Researcher: The surface our binder covers is made mostly of loops, where glycines and acidic side chains surround an exposed isoleucine and a histidine. It belongs to a low-complexity protein from Cyanobacteriota.

The target sequence is: MRFFHLATLGLIAPLFLSNPVQAFDPIHVQKLLSTGECSGCDLSGADLRGAHLIGADLREANLKGANLTDANLEGADLSGANLMGANLTEAFLTNADMRQTNLDGVNFAQATINDANVYGASMNDLNITNATIYNTAIGVGGEDLEDYKGWP

The starting design, a minibinder of 91 residues, is: MKALIKKALSLIAELKALIEELSSGDISDEVKAYIEHDLSVIENAEELIEIAKNFIAETGDDNNESFIGRLERMIKVLKTNIKMVKAELAQ

Predicted starting complex, target first:
């Protein structure tokens, strides 16, 4: 018990951790993970690695800088979401609706993106190294499509 | 919702059977990753179905628009993954 108080006082250093510029709402993360219903949520900078988000409602969500490595976003509705600078390395996005999304600076390395809708999305500075992309207009902003693997 | 859940369960059963068939063949590292993904899709889908069933049981509401939309998007994902496994098996 007394050792806990010393450890708690040692957490004064976490007051300095309040300096991160990204401020997701932990209640929104819990809501997303338990229900998949998070339209308009603040998920900026959230740790969503490996999250089970098939068919999730993320319309107009703030996912700026979120870590979505290995997340399954297949069939998710991301229309109008902000994914600027998000990490989607090895993520699954088949059938995702990304209309009107901000995808600037997104890392799609090794992601699988088949039959996704990116109409009206902003796609500056993408990384699509070794991504599997089929029937999806990813990289039309000057990316070299030879770096990704297509499925039949 | 109940009708969509029934359809999703049928597609999950079909995908499970196809994965079992794919696992019995020549398994490269690429095919192993494929199988792991589809098993994760099944786990995600079964989890959503359980959540939807509990919502119906707790509320009596079989017409929740958000759940209907999510179930419909999940069904599309299951159909796409079934198509992809079938294409892999045909090689």
């Amino acid at each position: 018990m007394r050792f806990f108080h010393l450890a708690t006082l040692g957490l004064i250093a976490p007051l300095f951790l309040s300096n991160p510029v990204q401020a997701f709402d932990p209640i929104h993360v819990q809501k997303l993970l338990s229900t998949g219903e998070c339209s308009g949520c603040d998920l900026s900078g959230a740790d969503l690695r490996g999250a089970h988000l098939i068919g999730a409602d993320l319309r107009e969500a703030n996912l700026k800088g979120a870590n979505l490595t290995d997340a399954n976003l297949e069939g998710a509705d991301l229309s109008g979401a902000n994914l600027m600078g998000a990490n989607l390395t090895e993520a699954f996005l088949t059938n995702a609706d990304m209309r009107q999304t901000n995808l600037d600076g997104v890392n799609f390395a090794q992601a699988t993106i088949n039959d996704a809708n990116v109409y009206g999305a902003s796609m500056n500075d993408l990384n699509i190294t070794n991504a599997t992309i089929y029937n999806t207009a990813i990289g039309v902003g000057g990316e070299d499509l030879e770096d990704y693997k297509g499925w039949p | 919702m109940k009708a969509l859940i029934k359809k999703a369960l049928s597609l999950i059963a079909e995908l499970k059977a196809l994965i079992e068939e794919l696992s019995s063949g020549d398994i490269s590292d690429e095919v192993k990753a494929y199988i792991e993904h589809d098993l994760s899709v099944i786990e995600n889908a079964e989890e959503l179905i359980e959540i939807a069933k509990n919502f119906i049981a707790e509320t009596g509401d079989d017409n929740n628009e958000s759940f209907i939309g999510r179930l419909e998007r999940m069904i599309k994902v299951l159909k796409t993954n079934i198509k992809m496994v079938k294409a892999e098996l045909a090689q």

How do the two meet?

Modeller: Through the binder's second and third helices. From helix 2, His37 reaches target Glu74 and Phe92, while Asn44 lies against target His52 and Ile54. From helix 3, Arg70 and Arg73 hydrogen-bond to the target's backbone. All structures and outcomes here come from a structural model, so they are plausible predictions that no measurement has confirmed. Each variant is compared with the best design so far, called the reference.

Researcher: Binder Lys83, in helix 3, has no steady contact with the target. What does K83R do?

Modeller: It is predicted to be neutral, so the start remains the reference. Arg83 forms a salt bridge with target Asp115, but an exposed ion pair may gain little over contact with water.

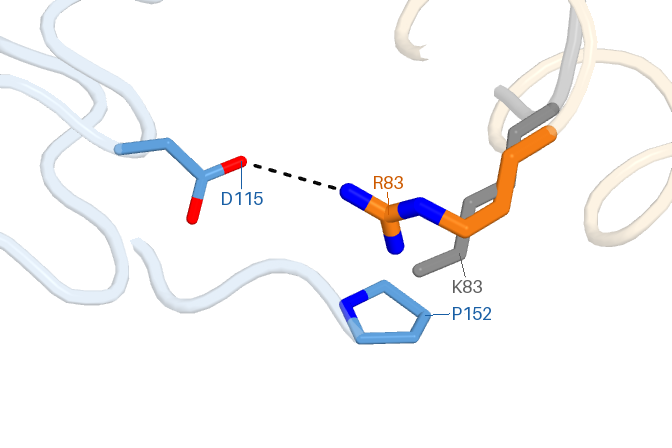
K83R beside target Asp115 and Pro152, with the old side chain gray, the new one orange and target residues blue. The close-ups each come from a single predicted structure, whose polar contacts are dashed; the text follows the consensus of the predictions, so the two can differ.

Researcher: Gln91, at the binder's tail, grazes target Pro152. What about Q91H?

Modeller: Predicted binding is about the same, and the edit is left out. His91 has no stable partner, which suggests the original contact matters little.

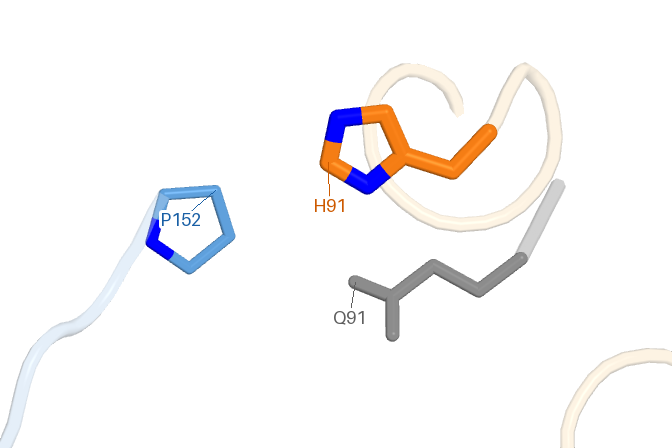
Q91H with target Pro152.

Researcher: N44D and A45I come together in helix 2. Binder Asn44 rests on target His52 and Ile54, while Ala45 makes no lasting contact.

Modeller: This variant is a better predicted binder and becomes the reference. Asp44 keeps both neighbors and hydrogen-bonds to His52, while binder Glu47 loses its own bond to that histidine. Ile45 has no steady contact. A carboxylate may suit the histidine better than an amide does, though this pair alone cannot assign the credit.

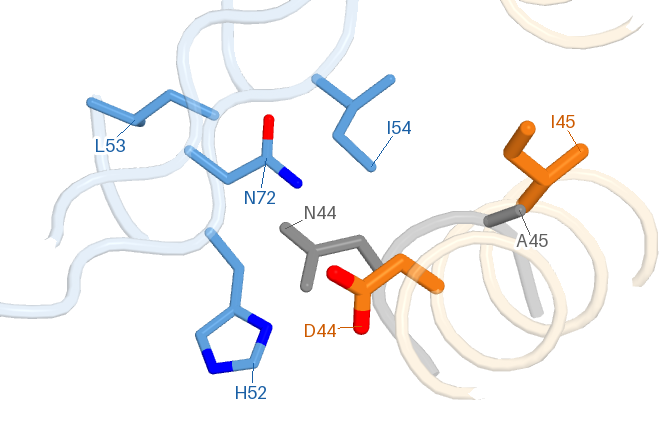
N44D and A45I with target His52, Leu53, Ile54 and Asn72.

Researcher: Binder His37 hydrogen-bonds to target Glu74 and leans on Phe92, and Asp44 holds target His52 and Ile54. What happens with H37S plus D44E?

Modeller: Predicted binding is far weaker, and neither edit is kept. The binder cannot be placed reliably, so there are no new contacts to read. Serine may be too short to replace the histidine, or glutamate too long for its site, or both.

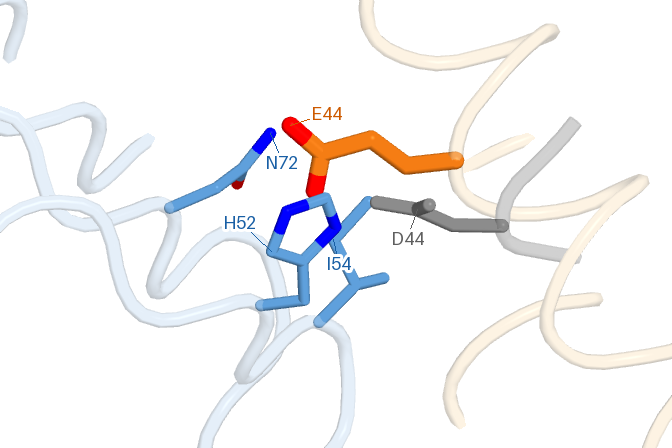
D44E with target His52, Ile54 and Asn72.

Researcher: Leu48, in the binder's helix 2, has no consistent target partner. How does L48Y fare?

Modeller: It is computed to be strongly favorable, and Tyr48 joins the reference. The new side chain only brushes target Thr35, which hardly explains so large a gain. Perhaps a ring with a polar tip fits this edge of the interface well.

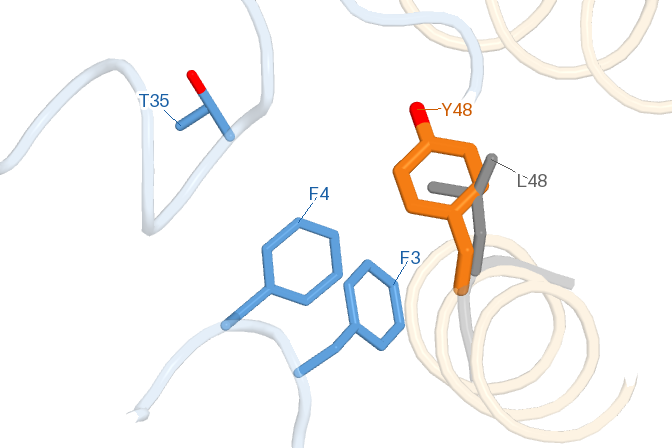
L48Y with target Phe3, Phe4 and Thr35.

Researcher: With Tyr48 brushing target Thr35, and binder Ser66 in helix 3 lying against target Glu37, what do Y48W and S66V do together?

Modeller: They give a much poorer predicted binder, so both are dropped. Trp48 loses the Thr35 contact, while Val66 still meets Glu37. The larger ring may fit badly, or a nonpolar valine may be a poor neighbor for a carboxylate. The two effects cannot be separated here.

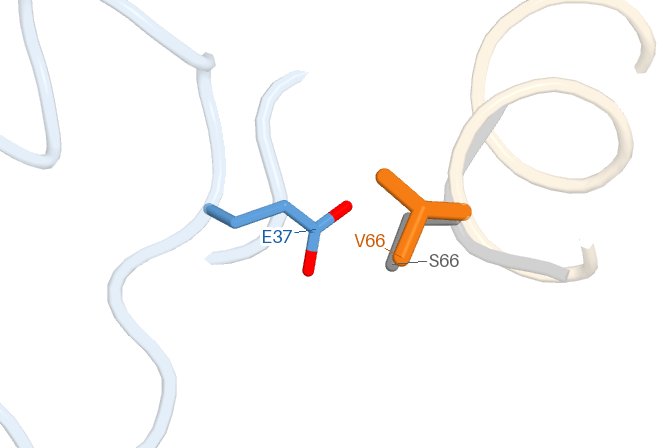
S66V with target Glu37.

Researcher: Binder Lys83 still has no steady partner. What does K83R do on the present reference?

Modeller: Predicted binding is essentially unchanged, and lysine stays. Arg83 now only skims target Asp115. In both backgrounds, the choice between these positive side chains seems unimportant.

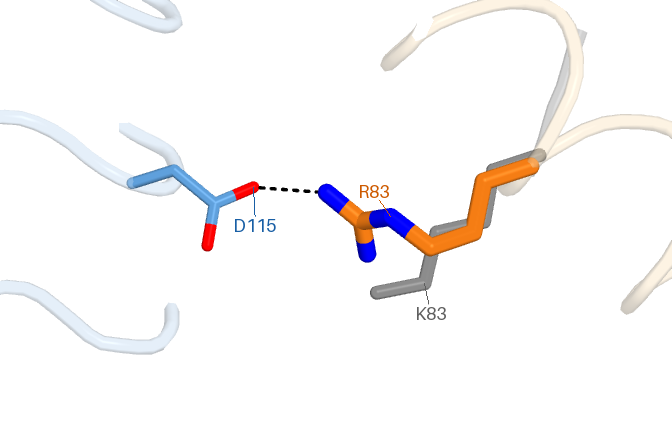
K83R with target Asp115.

Researcher: Y48F removes the hydroxyl from the binder tyrosine that lightly touches target Thr35. What follows?

Modeller: The edit is predicted to be deleterious, so Tyr48 is retained. Phe48 makes no persistent target contact. The hydroxyl therefore appears to contribute, perhaps through its reach or polarity, although no specific hydrogen bond is evident.

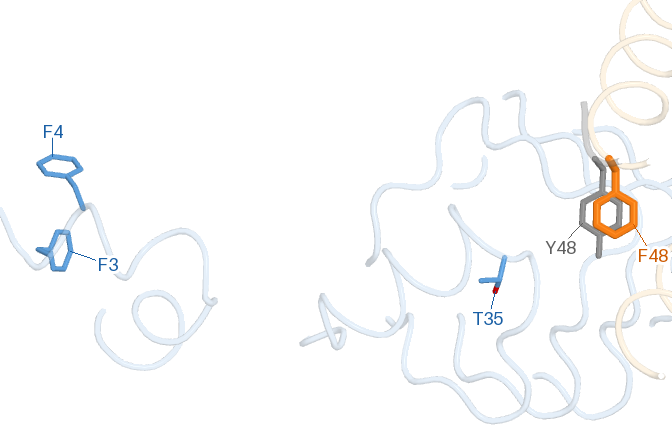
Y48F with target Phe3, Phe4 and Thr35.

Researcher: Binder Asp44 bonds to target His52 and sits against Ile54. What if D44N restores the amide while Ile45 stays?

Modeller: Predicted binding is weaker, and the reference keeps Asp44. Asn44 still hydrogen-bonds to His52 but loses Ile54, which binder Ile45 now contacts. This isolates a benefit of aspartate. Its charge probably makes it a better partner for the histidine, at almost the same size.

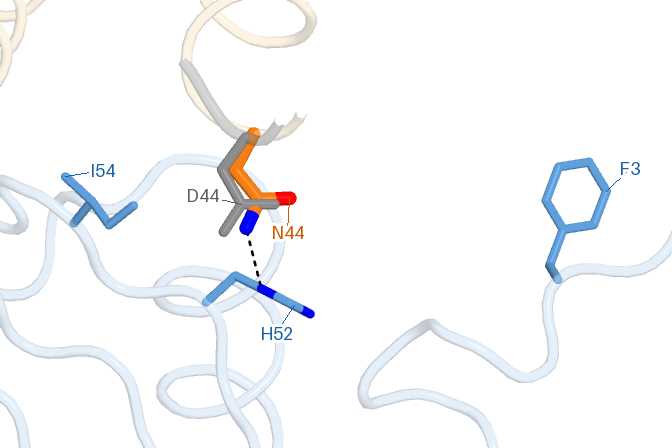
D44N with target Phe3, His52 and Ile54.

Researcher: Further along the binder's helix 2, Ile51 has no regular contact with the target. What about I51W?

Modeller: It is predicted to be neutral and is not carried forward. Trp51 settles against target Thr35, but the added contact may only repay the cost of accommodating a bulky ring.

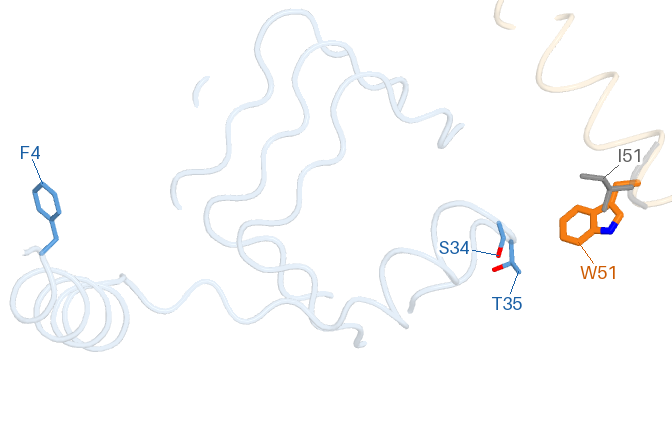
I51W with target Phe4, Ser34 and Thr35.

Researcher: Binder Asp38, in the same helix, also lacks a steady partner. How does D38T compare?

Modeller: The variant is computed to be about level with the reference, which stands. Thr38 makes no lasting contact either. Elsewhere, binder Thr80 gains packing against target Thr94 and Asn95, with no apparent benefit.

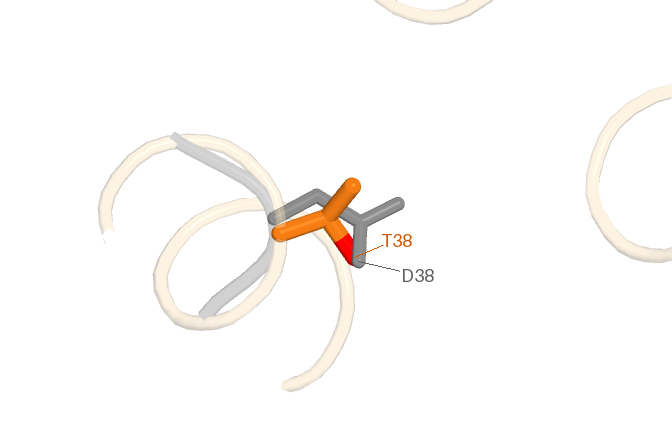
D38T, with no target residue close enough to be drawn.

Researcher: Val77, in the binder's helix 3, presses against target Glu74. What does V77N do?

Modeller: It is computed to be strongly unfavorable, so valine stays. Asn77 remains against Glu74 and hydrogen-bonds to it and to target Asn95. However, binder Arg73 loses contact with target Gly75, and binder Lys76 with Asn95. The new bonds probably fail to pay for stripping water from an amide and disturbing its neighbors. Asparagine also tends to be a poor helix former.

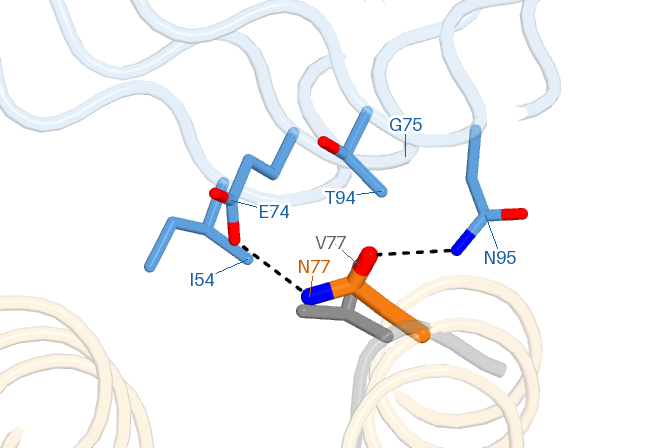
V77N with target Ile54, Glu74, Gly75, Thr94 and Asn95.

Researcher: Also in helix 3, Arg73 bonds to the backbone of target Gly55 and lies over Gly55 and Gly75, while Met74 touches target Ile54. What about R73Y with M74I?

Modeller: That is a far poorer predicted binder, and the reference is unchanged. No trustworthy bound arrangement emerges. Tyrosine may be unable to reproduce arginine's fit to the backbone, and branched isoleucine may lack methionine's flexible reach. Either edit could be responsible.

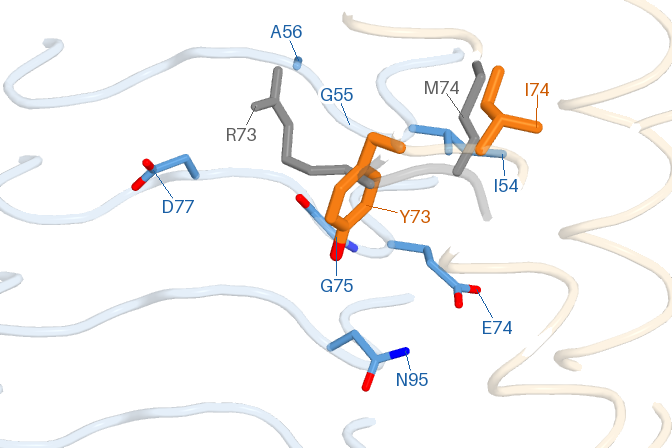
R73Y and M74I with target residues including Ile54, Gly55, Gly75 and Asp77.

Researcher: Binder Asn81, later in helix 3, only just reaches target Glu74. What is the effect of N81K?

Modeller: Predicted binding is stronger, and Lys81 enters the reference. It forms a salt bridge with Glu74, likely because it brings both length and positive charge. Binder His37 and Val77 already flank that glutamate, which may shelter the ion pair.

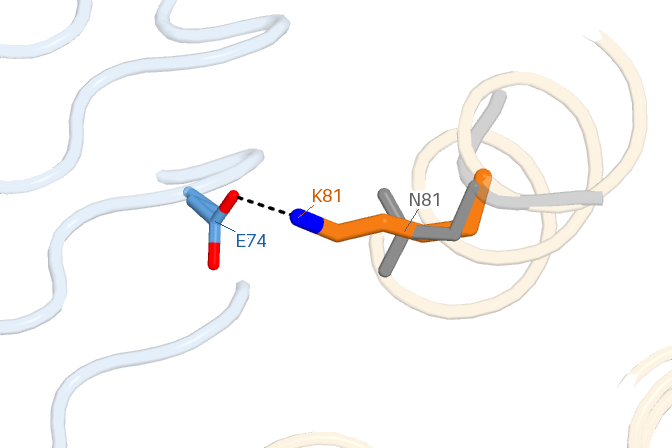
N81K with target Glu74.

Researcher: Binder Arg70, in helix 3, hydrogen-bonds to the backbones of target Thr35 and Ile54 and covers Gly55. How does R70Y fare?

Modeller: It is predicted to be highly deleterious, so Arg70 stays. Tyr70 contacts target Phe3, Ile54 and Gly55 and keeps a bond to the Ile54 backbone, but the bond to Thr35 is gone. Binder Lys83 also gains a salt bridge with target Asp115. These additions apparently cannot replace a guanidinium group that spans separate stretches of backbone.

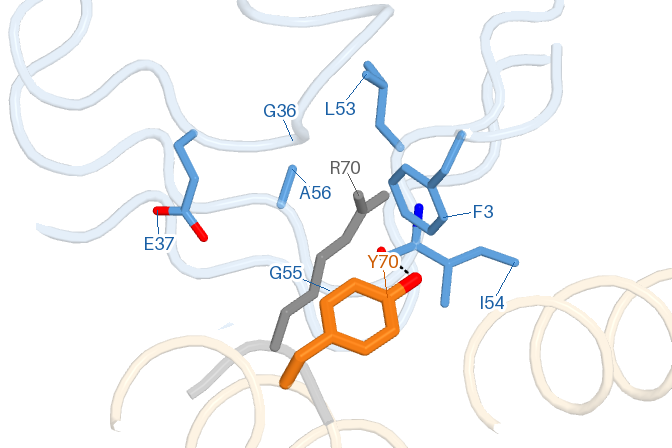
R70Y with target residues including Phe3, Gly36, Ile54 and Gly55.

Researcher: In the current reference, binder Ile45 in helix 2 makes glancing contact with target Ile54. What does I45Y do?

Modeller: Predicted binding is much weaker, and isoleucine is kept. Tyr45 lies more fully against Ile54, so the contacts do not explain the loss. The ring might crowd the way the helix sits on the target.

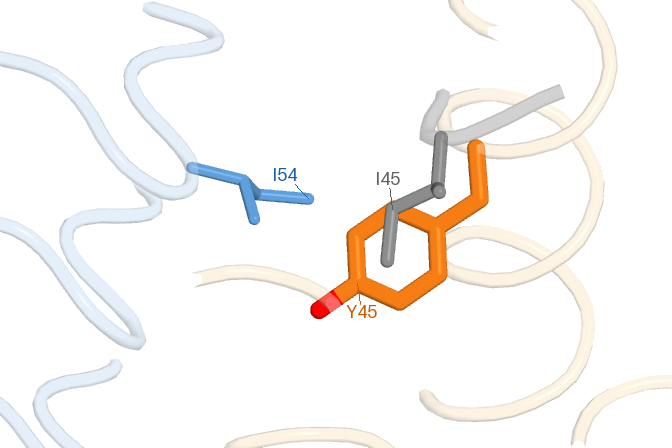
I45Y with target Ile54.

Researcher: Which design is best overall?

Modeller: The one carrying N44D, A45I, L48Y and N81K. It is a far better predicted binder than the start, with a confidently modelled interface.

Its sequence is: MKALIKKALSLIAELKALIEELSSGDISDEVKAYIEHDLSVIEDIEEYIEIAKNFIAETGDDNNESFIGRLERMIKVLKTKIKMVKAELAQ

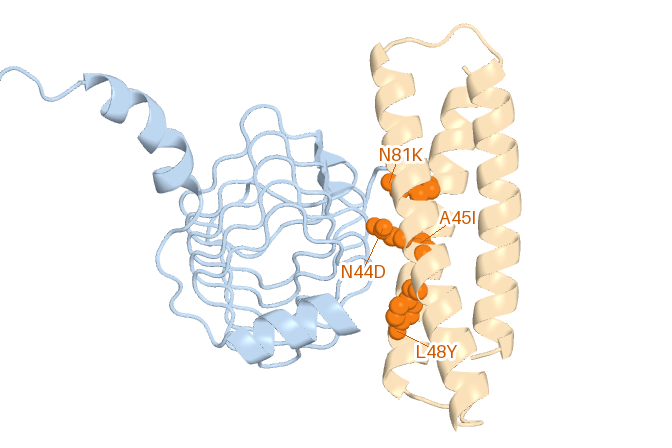
The whole final complex, with the target pale blue, the binder pale orange and the side chains that differ from the start as orange spheres.

Researcher: What does this target want from a binder?

Modeller: The predictions favor nonpolar packing surrounded by well-matched polar groups. Binder Val41 and Met74 cover target Ile54, and Arg70 and Arg73 bond to the nearby backbone, though only Arg70 is examined through an edit of its own. Target His52 is best served by aspartate at binder position 44. Target Glu74 is held by a hydrogen bond from His37, a small nonpolar side chain at 77 and a lysine at 81. Binder Lys76 and Thr80 meet target Asn95, and Ser66 meets target Glu37. At binder position 48, the predictions prefer tyrosine, hydroxyl included.

They disfavor tyrosine at binder positions 45 and 70, asparagine at 44 and 77, and phenylalanine at 48. They also disfavor H37S with D44E, Y48W with S66V, and R73Y with M74I, each judged only as a pair. The edits at 38, 51, 83 and 91 make little difference. An added contact does not by itself strengthen predicted binding, especially when it costs the binder some of its hold on the target's loops.